User: The target is a bacterial mitomycin resistance protein: MNPNKVKRNNIVKLTDLPNIGKAMEQDLLLLGINKPSDLTEKNPYELYEDLCQKTGIKHDLCVLDVFISITRFMDGGEPKFWWEFTEERKRHIDDLE
The starting antibody Fv is: VH: QVQLVQSGAEVKKPGSSVKVSCKASGGSISKDGISWVRQAPGQGLEWMGWINNNRDLENYAQKFQGRVIITADESSNTAYMELNSLKSEDTAVYYCAKPIPRKSKRYSLFRSGALGIWGQGTMVTVSS VL: DIVLTQTPLSLPVSLGDQASISCRSSQSLDNPKLVISLHWYLQKPGQSPKLLIYKTSKRFSGVPDRFSGSGSGTDFTLKISRVEAEDLGVYFCSQTNIAMRGTFGAGTKLELK

Backbone model:
């Protein structure tokens, strides 16, 4: 859902989360994340690594930024666009690039 | 440092199964996962599979898919490799091995698949 | 499956010689989506394999600097600048990908002339 349309008290399904469309929903289901509350206290860097290992491919790093956005939101943060987390992510990792 | 100690040598009949154990000390059996590798007498190394039980991740070599089951028990800090429907070609030394541990988040997203810690090996002989 | 072809299969040396072992992969390991890495192991007689080099050129803890690795694409090399008696044994190259799947080369036996 577009982050500007996300309302905290309206979160029922995964696609109600900021930046989550059908493709990202399928990725979350693959990780055993079936509902928004399953994201509470999850480490987004671990979720990204697990997704890459389970699918056997390196996903675009914007996927990691999406995972940061939804875990931050479920831990009490404001709904934000995934690209607002790109600089934070770059400070925290040494990518395999 | 993590150390891996495997169960003793086994002699099996064709068609039976074997279950080799691999106990970790000085670290978690599940952290970064565990691989199993075998070596037939006088031959090279053959990767069988890898699991990370805490992350629900597993991969098996196609050759062993359907015959090999790798498991881990956190309470005993022990991994197991079970190979079913044994044939004489399965006579080998079986090793458990662990990847090099993950570095801090700052340095790498992905740990190397290189196997830094190896068990002593378990000889499994399949003979009639 | 990625096949790794090692040459030579046997490498007779004298102590103090320089040694070079080749590993060729059936497909390029420069795949940004699969994230494939090449490694080298030594197995001494009666022992478990030991990691020497990982990610092409990185020496594992405790590995002497006389061991060096290089290569890219399909062609990889392990060099030993001055062979010592403790270096004798079978050398394996190995590749692993992001899914922790891997394969091994057939091995190169480093032995005295």
């Amino acid at each position: 859902m577009n982050p500007n349309k996300v309302k905290r008290n309206n979160i029922v399904k995964l696609t109600d989360l900021p930046n989550i469309g059908k493709a990202m929903e399928q990725d979350l289901l693959l990780l055993g994340i079936n509902k928004p509350s399953d994201l509470t206290e999850k480490n987004p860097y671990e979720l990204y690594e697990d997704l890459c290992q389970k699918t056997g491919i390196k996903h675009d790093l914007c996927v990691l930024d999406v995972f940061i956005s939804i875990t931050r939101f479920m831990d009490g943060g404001e709904p934000k666009f995934w690209w607002e987390f790109t600089e934070e992510r770059k400070r925290h990792i040494d990518d395999l690039e | 440092q993590v150390q891996l100690v495997q169960s003793g040598a086994e002699v099996k009949k064709p068609g039976s199964s074997v279950k080799v154990s691999c106990k970790a000390s000085g670290g978690s059996i599940s952290k970064d996962g565990i691989s199993w590798v075998r070596q037939a007498p006088g031959q090279g190394l053959e990767w069988m599979g890898w699991i990370n039980n805490n992350r629900d991740l597993e991969n098996y070599a196609q050759k062993f898919q359907g015959r090999v089951i790798i498991t881990a028990d956190e309470s005993s800090n022990t991994a197991y490799m079970e190979l079913n429907s044994l044939k004489s070609e399965d006579t080998a030394v079986y090793y458990c091995a662990k990847p090099i541990p993950r570095k801090s988040k700052r340095y790498s997203l992905f740990r190397s698949g290189a196997l830094g810690i190896w068990g002593q090996g378990t000889m499994v002989t399949v003979s009639s | 499956d990625i096949v790794l072809t090692q040459t030579p299969l046997s490498l007779p040396v004298s102590l103090g010689d320089q040694a070079s072992i080749s590993c060729r992969s059936s497909q390029s390991l420069d795949n940004p989506k699969l994230v494939i890495s090449l490694h080298w192991y030594l197995q001494k007689p009666g022992q478990s394999p030991k990691l020497l080099i990982y990610k092409t050129s990185k020496r594992f803890s405790g590995v002497p600097d006389r061991f060096s690795g290089s290569g890219s694409g399909t062609d990889f090399t392990l060099k030993i600048s001055r062979v010592e008696a403790e270096d004798l044994g079978v050398y394996f190259c190995s590749q692993t990908n992001i899914a922790m799947r891997g394969t091994f080369g057939a091995g190169t036996k480093l032995e005295l002339k």
Where do they meet?

Model: Around the target's helical residues E46, Y48, E49, D50, C52, Q53 and K54, and its G56–K58 loop. Structures and binding changes here are all computed by a model, not measured. HC and LC mark the binder's heavy and light chains, each numbered sequentially; unprefixed residues are the target's.

User: HC D56 and LC K33 make backbone hydrogen bonds to K54 and K58, HC R111 pairs with E49, and LC I98 lies against C52 and the loop. Does HC D56->E + HC R111->K + LC K33->R + LC I98->P affect binding?

Model: It seems to: predicted binding weakens sharply, with no reliable placement. Proline may distort CDR-L3, but no replacement is isolated.

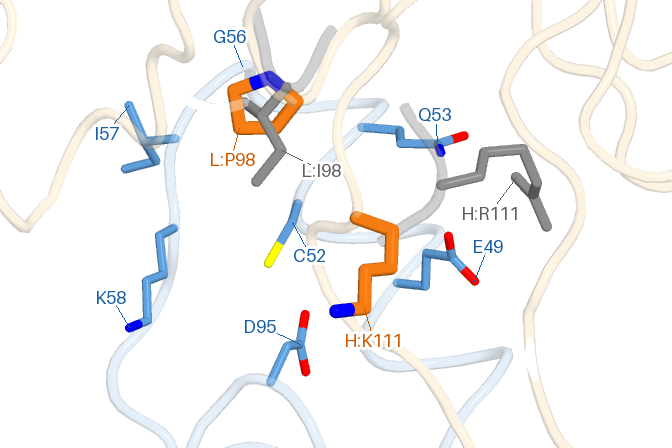
LC I98->P and HC R111->K near E49, C52 and K58, with old side chains gray, new ones orange and target residues blue. Only one of the repeated predictions is pictured each time, with dashes for its possible hydrogen bonds; the discussion ignores those that don't recur across predictions.

User: HC R55 pairs with E46 and D50, while HC L109 and HC F110 share Y48. Would HC R55->K + HC D56->T + HC L109->M + HC F110->L bind less well?

Model: Yes, far less well in the prediction, which finds no dependable arrangement. Losing the aromatic ring could contribute.

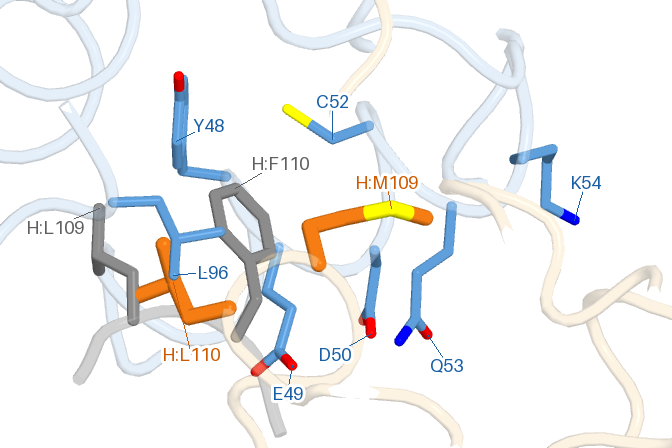
HC L109->M and HC F110->L overlaid on the earlier pose, near Y48 and C52.

User: HC R106 contacts R91 and H92; HC Y107 grazes D94. How would HC D56->G + HC R106->S + HC Y107->G + LC K33->N fare?

Model: Likely on par with the start. HC S106 and HC G107 only brush the target, suggesting the larger residues are dispensable. LC N33 keeps the K58 bond, which uses only backbone atoms.

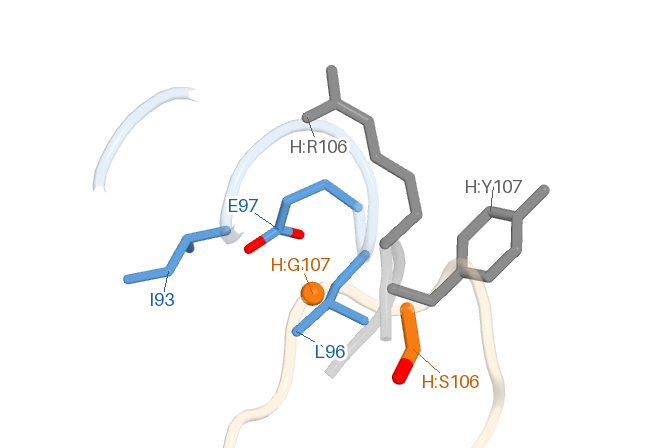
HC R106->S and HC Y107->G near I93, L96 and E97.

User: HC W50 skims Q53, and LC K33 bonds to K58. Does HC W50->L + LC K33->T matter?

Model: Apparently: modelled binding weakens. The binder shifts, LC T33 meets L61, C62 and W82, and HC R55 loses its E46 salt bridge. The tryptophan's bulk may help position the binder.

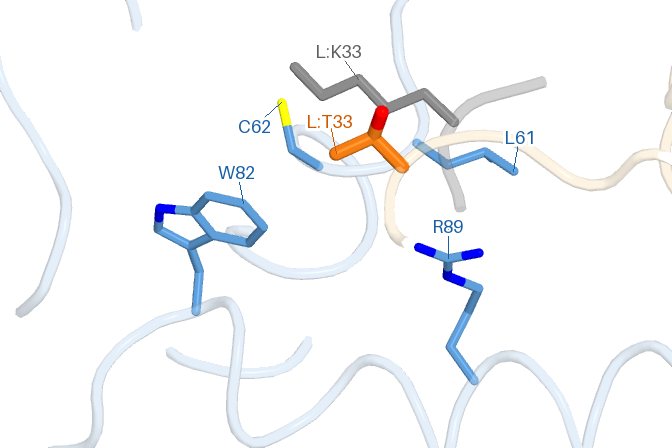
LC K33->T near L61, C62 and W82.

User: HC S108 brushes L96, and LC L34 brushes G56 and I57. Would HC R106->K + HC S108->I + LC L34->V + LC I98->V bind less well?

Model: No, about as well, by prediction. HC K106 and HC I108 pack along H92–E97, while LC V98 loses K58 and HC R111 its salt bridge. Gains and losses may cancel.

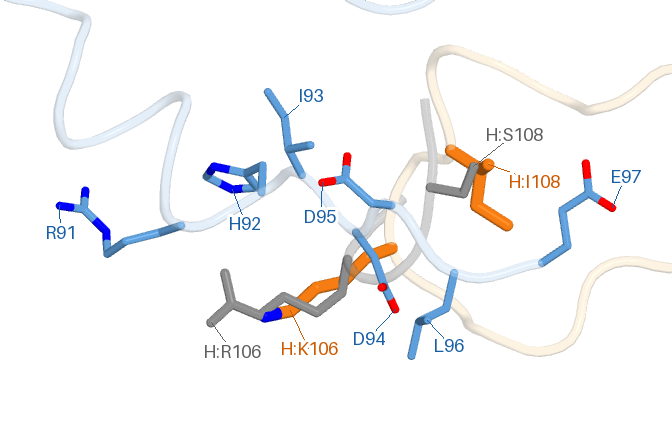
HC R106->K and HC S108->I beside H92–E97.

User: LC A99 lightly meets Q53 and G56, and both HC R55 and HC R111 form salt bridges. What about HC R55->S + HC S108->N + HC R111->G + LC A99->Y?

Model: Likely far worse, with no trustworthy placement. Removing two arginines facing an acidic patch is a plausible cause.

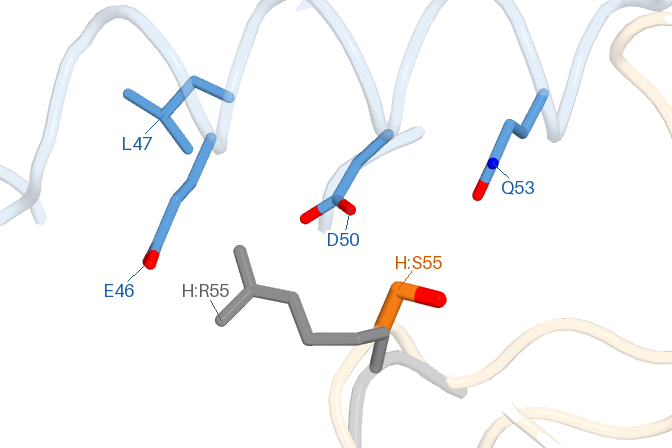
HC R55->S overlaid on the earlier pose, near E46 and D50.

User: HC L57 rests on Q53 and K54; HC K103 and LC S37 make no stable contact. Does HC R55->L + HC L57->Y + HC K103->R + LC S37->V change binding?

Model: It seems to: predicted binding improves, making this the incumbent. HC L55 packs against D50 and makes a backbone bond to K54, HC Y57 covers Q53 and K54, and HC W50 hydrogen-bonds to Q53. HC R102 gains E46 and D50, perhaps taking over the removed arginine's job.

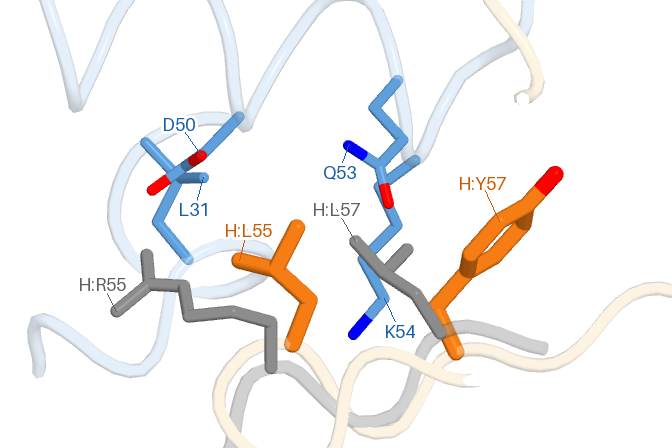
HC R55->L and HC L57->Y near D50, Q53 and K54.

User: HC Y107 now contacts N43, Y45 and D94; LC D30, LC N31 and LC G102 touch nothing consistently. Would HC Y107->N + LC D30->L + LC N31->D + LC G102->S bind less well than the incumbent?

Model: No, it is predicted to bind better and takes over. HC N107 merely grazes L96, but HC R111 pairs with E49 and D50. Releasing peripheral contacts may let CDR-H3 settle against these acids.

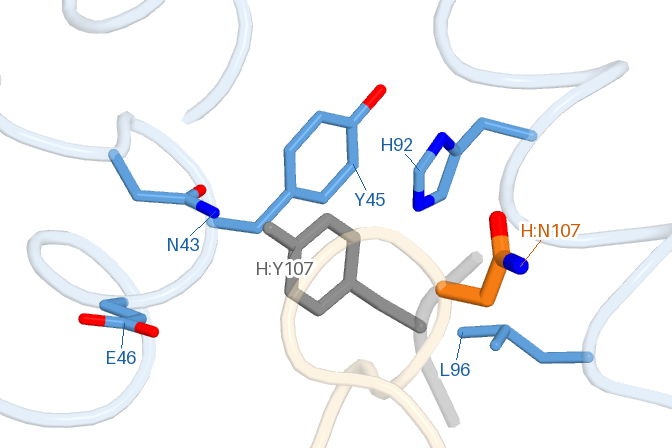
HC Y107->N near N43, Y45 and L96.

User: HC Y57 also hydrogen-bonds to Q53's backbone, while LC S102 sits off the interface. How would HC Y57->L + LC S102->G fare?

Model: Likely worse. Leucine still packs but lacks the hydroxyl, and HC W50 and LC M100 lose their hold on Q53. Tyrosine may organize that cluster.

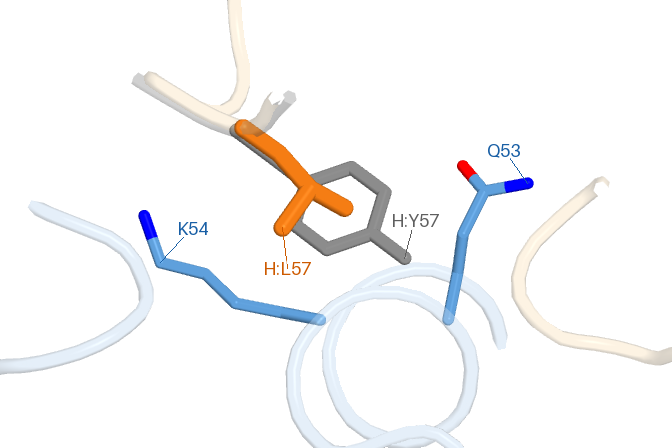
HC Y57->L beside Q53 and K54.

User: HC D56 now only grazes K54, and LC V35 leans on K58. Does HC D56->N + HC Y57->I + HC R111->I + LC V35->I affect binding?

Model: Apparently: computed binding weakens. HC N56 bonds to K54 and LC I35 keeps K58, but HC I111 cannot form salt bridges and the Q53 hydrogen bonds disappear. Either loss could matter.

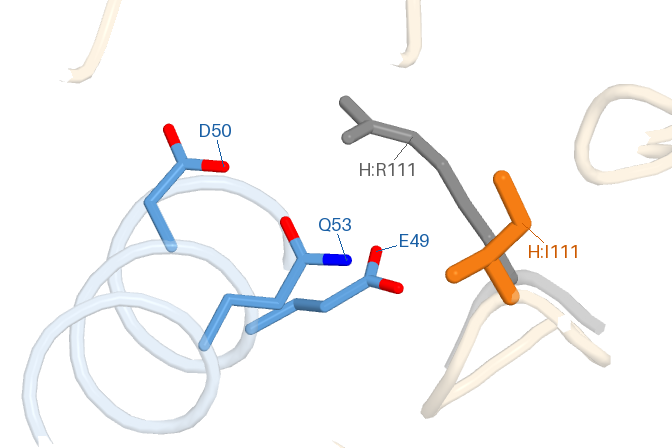
HC R111->I near E49, D50 and Q53.

User: HC R106 now makes no lasting contact, and HC S108 skims L96. Would HC Y57->L + HC R106->S + HC S108->P + HC R111->S bind less well?

Model: Yes, far less well; the model cannot place it reliably. Side chains serving Q53 and E49 go together, and proline may bend CDR-H3.

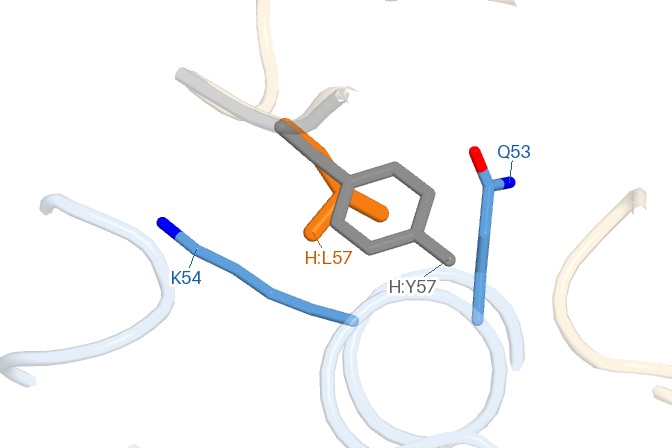
HC Y57->L overlaid on the earlier pose, beside Q53 and K54.

User: Neither HC N53 nor HC G116 touches the target steadily. How would HC N53->S + HC G116->D fare?

Model: Likely better, so it becomes the incumbent. Neither new residue makes contact, and HC R111 loses its D50 salt bridge, so the contacts don't explain the gain.

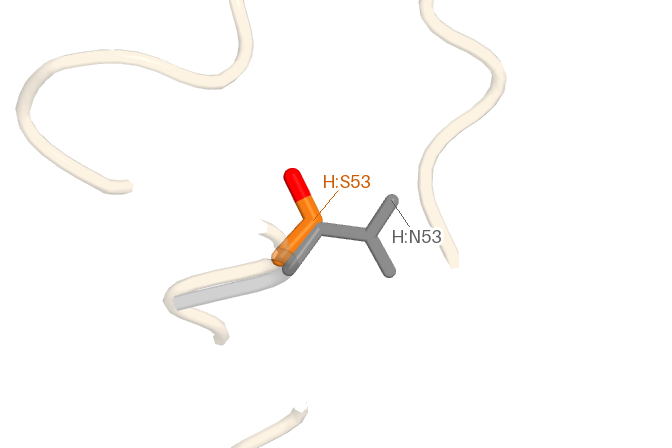
HC N53->S, with no target residue close enough to draw.

User: HC L55 meets D50 and K54, beside HC Y57 on Q53. Does HC L55->Q + HC Y57->L matter?

Model: It seems to: predicted binding drops steeply. HC Q55 hydrogen-bonds to D50 and Q53, but HC W50 and HC N52 lose their Q53 bonds. Glutamine may compete with them for that partner.

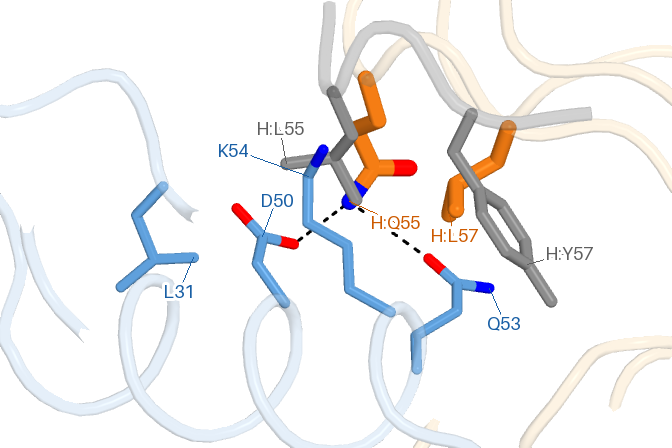
HC L55->Q and HC Y57->L near D50, Q53 and K54.

User: LC I98 still spans C52 and the loop. Would HC L55->R + HC D56->G + HC Y57->L + LC I98->V bind less well?

Model: Yes, much less well in the model. HC R55 regains E46 and D50, but HC R102 loses its E46 salt bridge, suggesting the arginines compete. Q53 loses hydrogen bonds, and LC V98 falls short of K58.

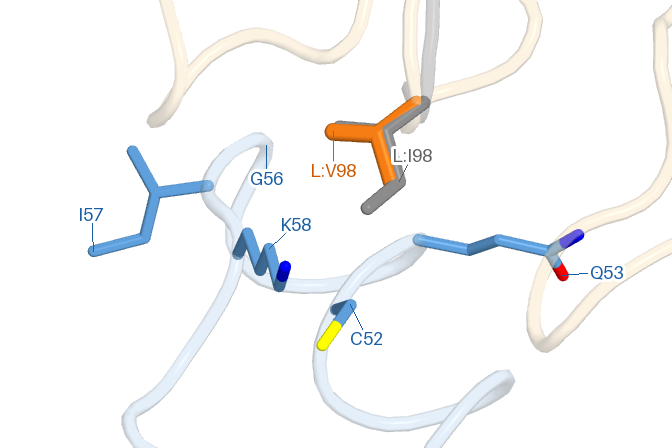
LC I98->V near C52, I57 and K58.

User: HC R102 pairs with E46, E49 and D50; HC F110 lies against Y48, E49, C52 and K58. What about HC D56->T + HC Y57->D + HC R102->I + HC F110->Q?

Model: Likely far worse, with no credible placement. Losing two rings and a positive charge probably strips away both packing and attraction.

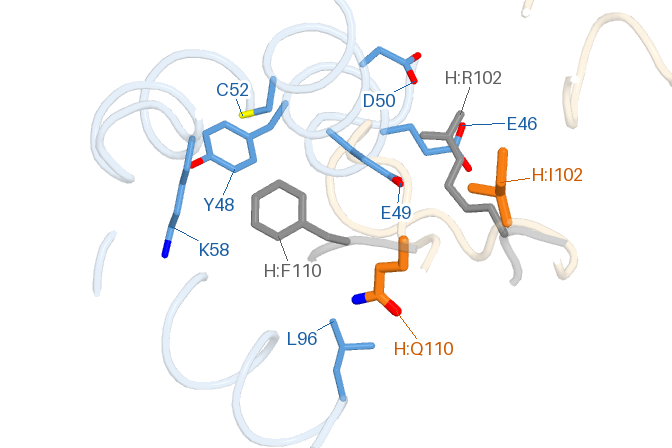
HC F110->Q and HC R102->I overlaid on the earlier pose, near E46, Y48 and E49.

User: HC L109 nestles against Y48 and I93. Does HC Y57->S + HC L109->V affect binding?

Model: Apparently: predicted binding weakens greatly. HC V109 keeps both partners, but HC S57 scarcely reaches Q53 and K54, and HC W50 loses its bond. That points toward the missing ring, without isolating it.

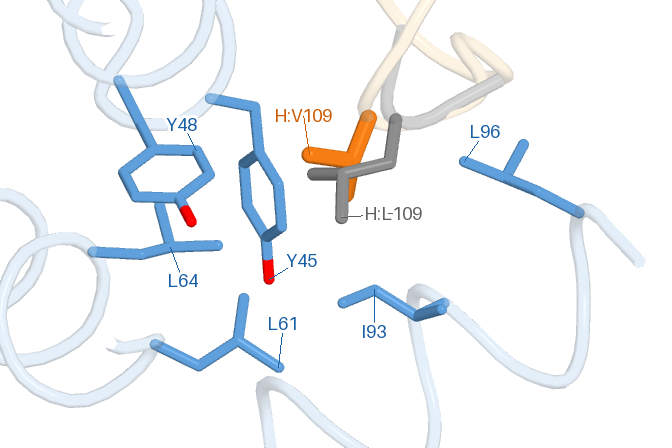
HC L109->V near Y48 and I93.

User: HC N107 grazes L96, and LC P32 grazes K58. Would HC L55->N + HC N107->W + HC F110->Y + LC P32->Q bind less well?

Model: Yes, far less well, by prediction. HC N55 bonds to D50 and Q53, HC W107 reaches Y45, H92 and D94, and HC Y110 bonds to Y48. Yet HC W50 loses its Q53 bond and HC R102 its D50 salt bridge, so the additions may displace more useful contacts.

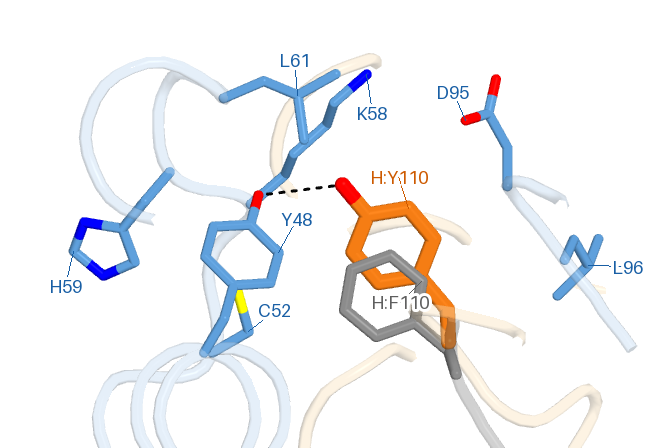
HC F110->Y near Y48, C52 and K58.

User: Which design is best overall?

Model: The incumbent completed by HC N53->S + HC G116->D, predicted to bind far better than the start: VH: QVQLVQSGAEVKKPGSSVKVSCKASGGSISKDGISWVRQAPGQGLEWMGWINSNLDYENYAQKFQGRVIITADESSNTAYMELNSLKSEDTAVYYCAKPIPRRSKRNSLFRSGALDIWGQGTMVTVSS VL: DIVLTQTPLSLPVSLGDQASISCRSSQSLLDPKLVIVLHWYLQKPGQSPKLLIYKTSKRFSGVPDRFSGSGSGTDFTLKISRVEAEDLGVYFCSQTNIAMRSTFGAGTKLELK

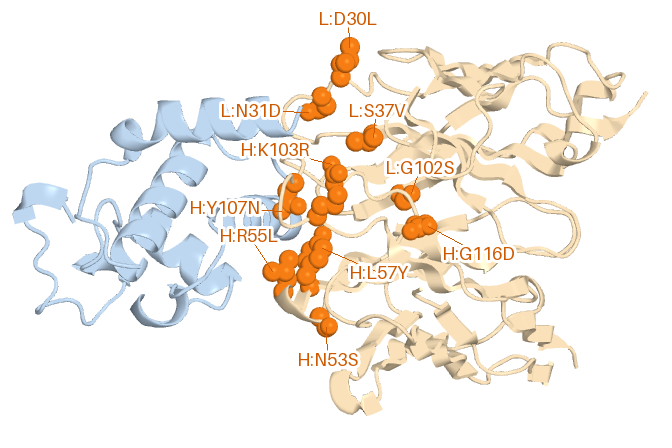
The final complex, target pale blue and binder pale orange, with changed side chains as orange spheres.

User: What does this target want from a binder?

Model: The predictions favor tyrosine at HC 57 over Q53 and K54, with HC W50 and HC N52 hydrogen-bonding to Q53 and leucine at HC 55. They favor arginines at HC 102 and HC 111 facing the acidic E46, E49 and D50 patch. Hydrophobic HC L109 and HC F110 cover Y48, while LC I98, LC V35 and the backbone of LC K33 hold the loop around K58.

They argue against replacing HC Y57, putting polar residues at HC 55, or chasing peripheral contacts at the expense of Q53 and the acids. Since replacements come in groups, each individual preference remains an inference.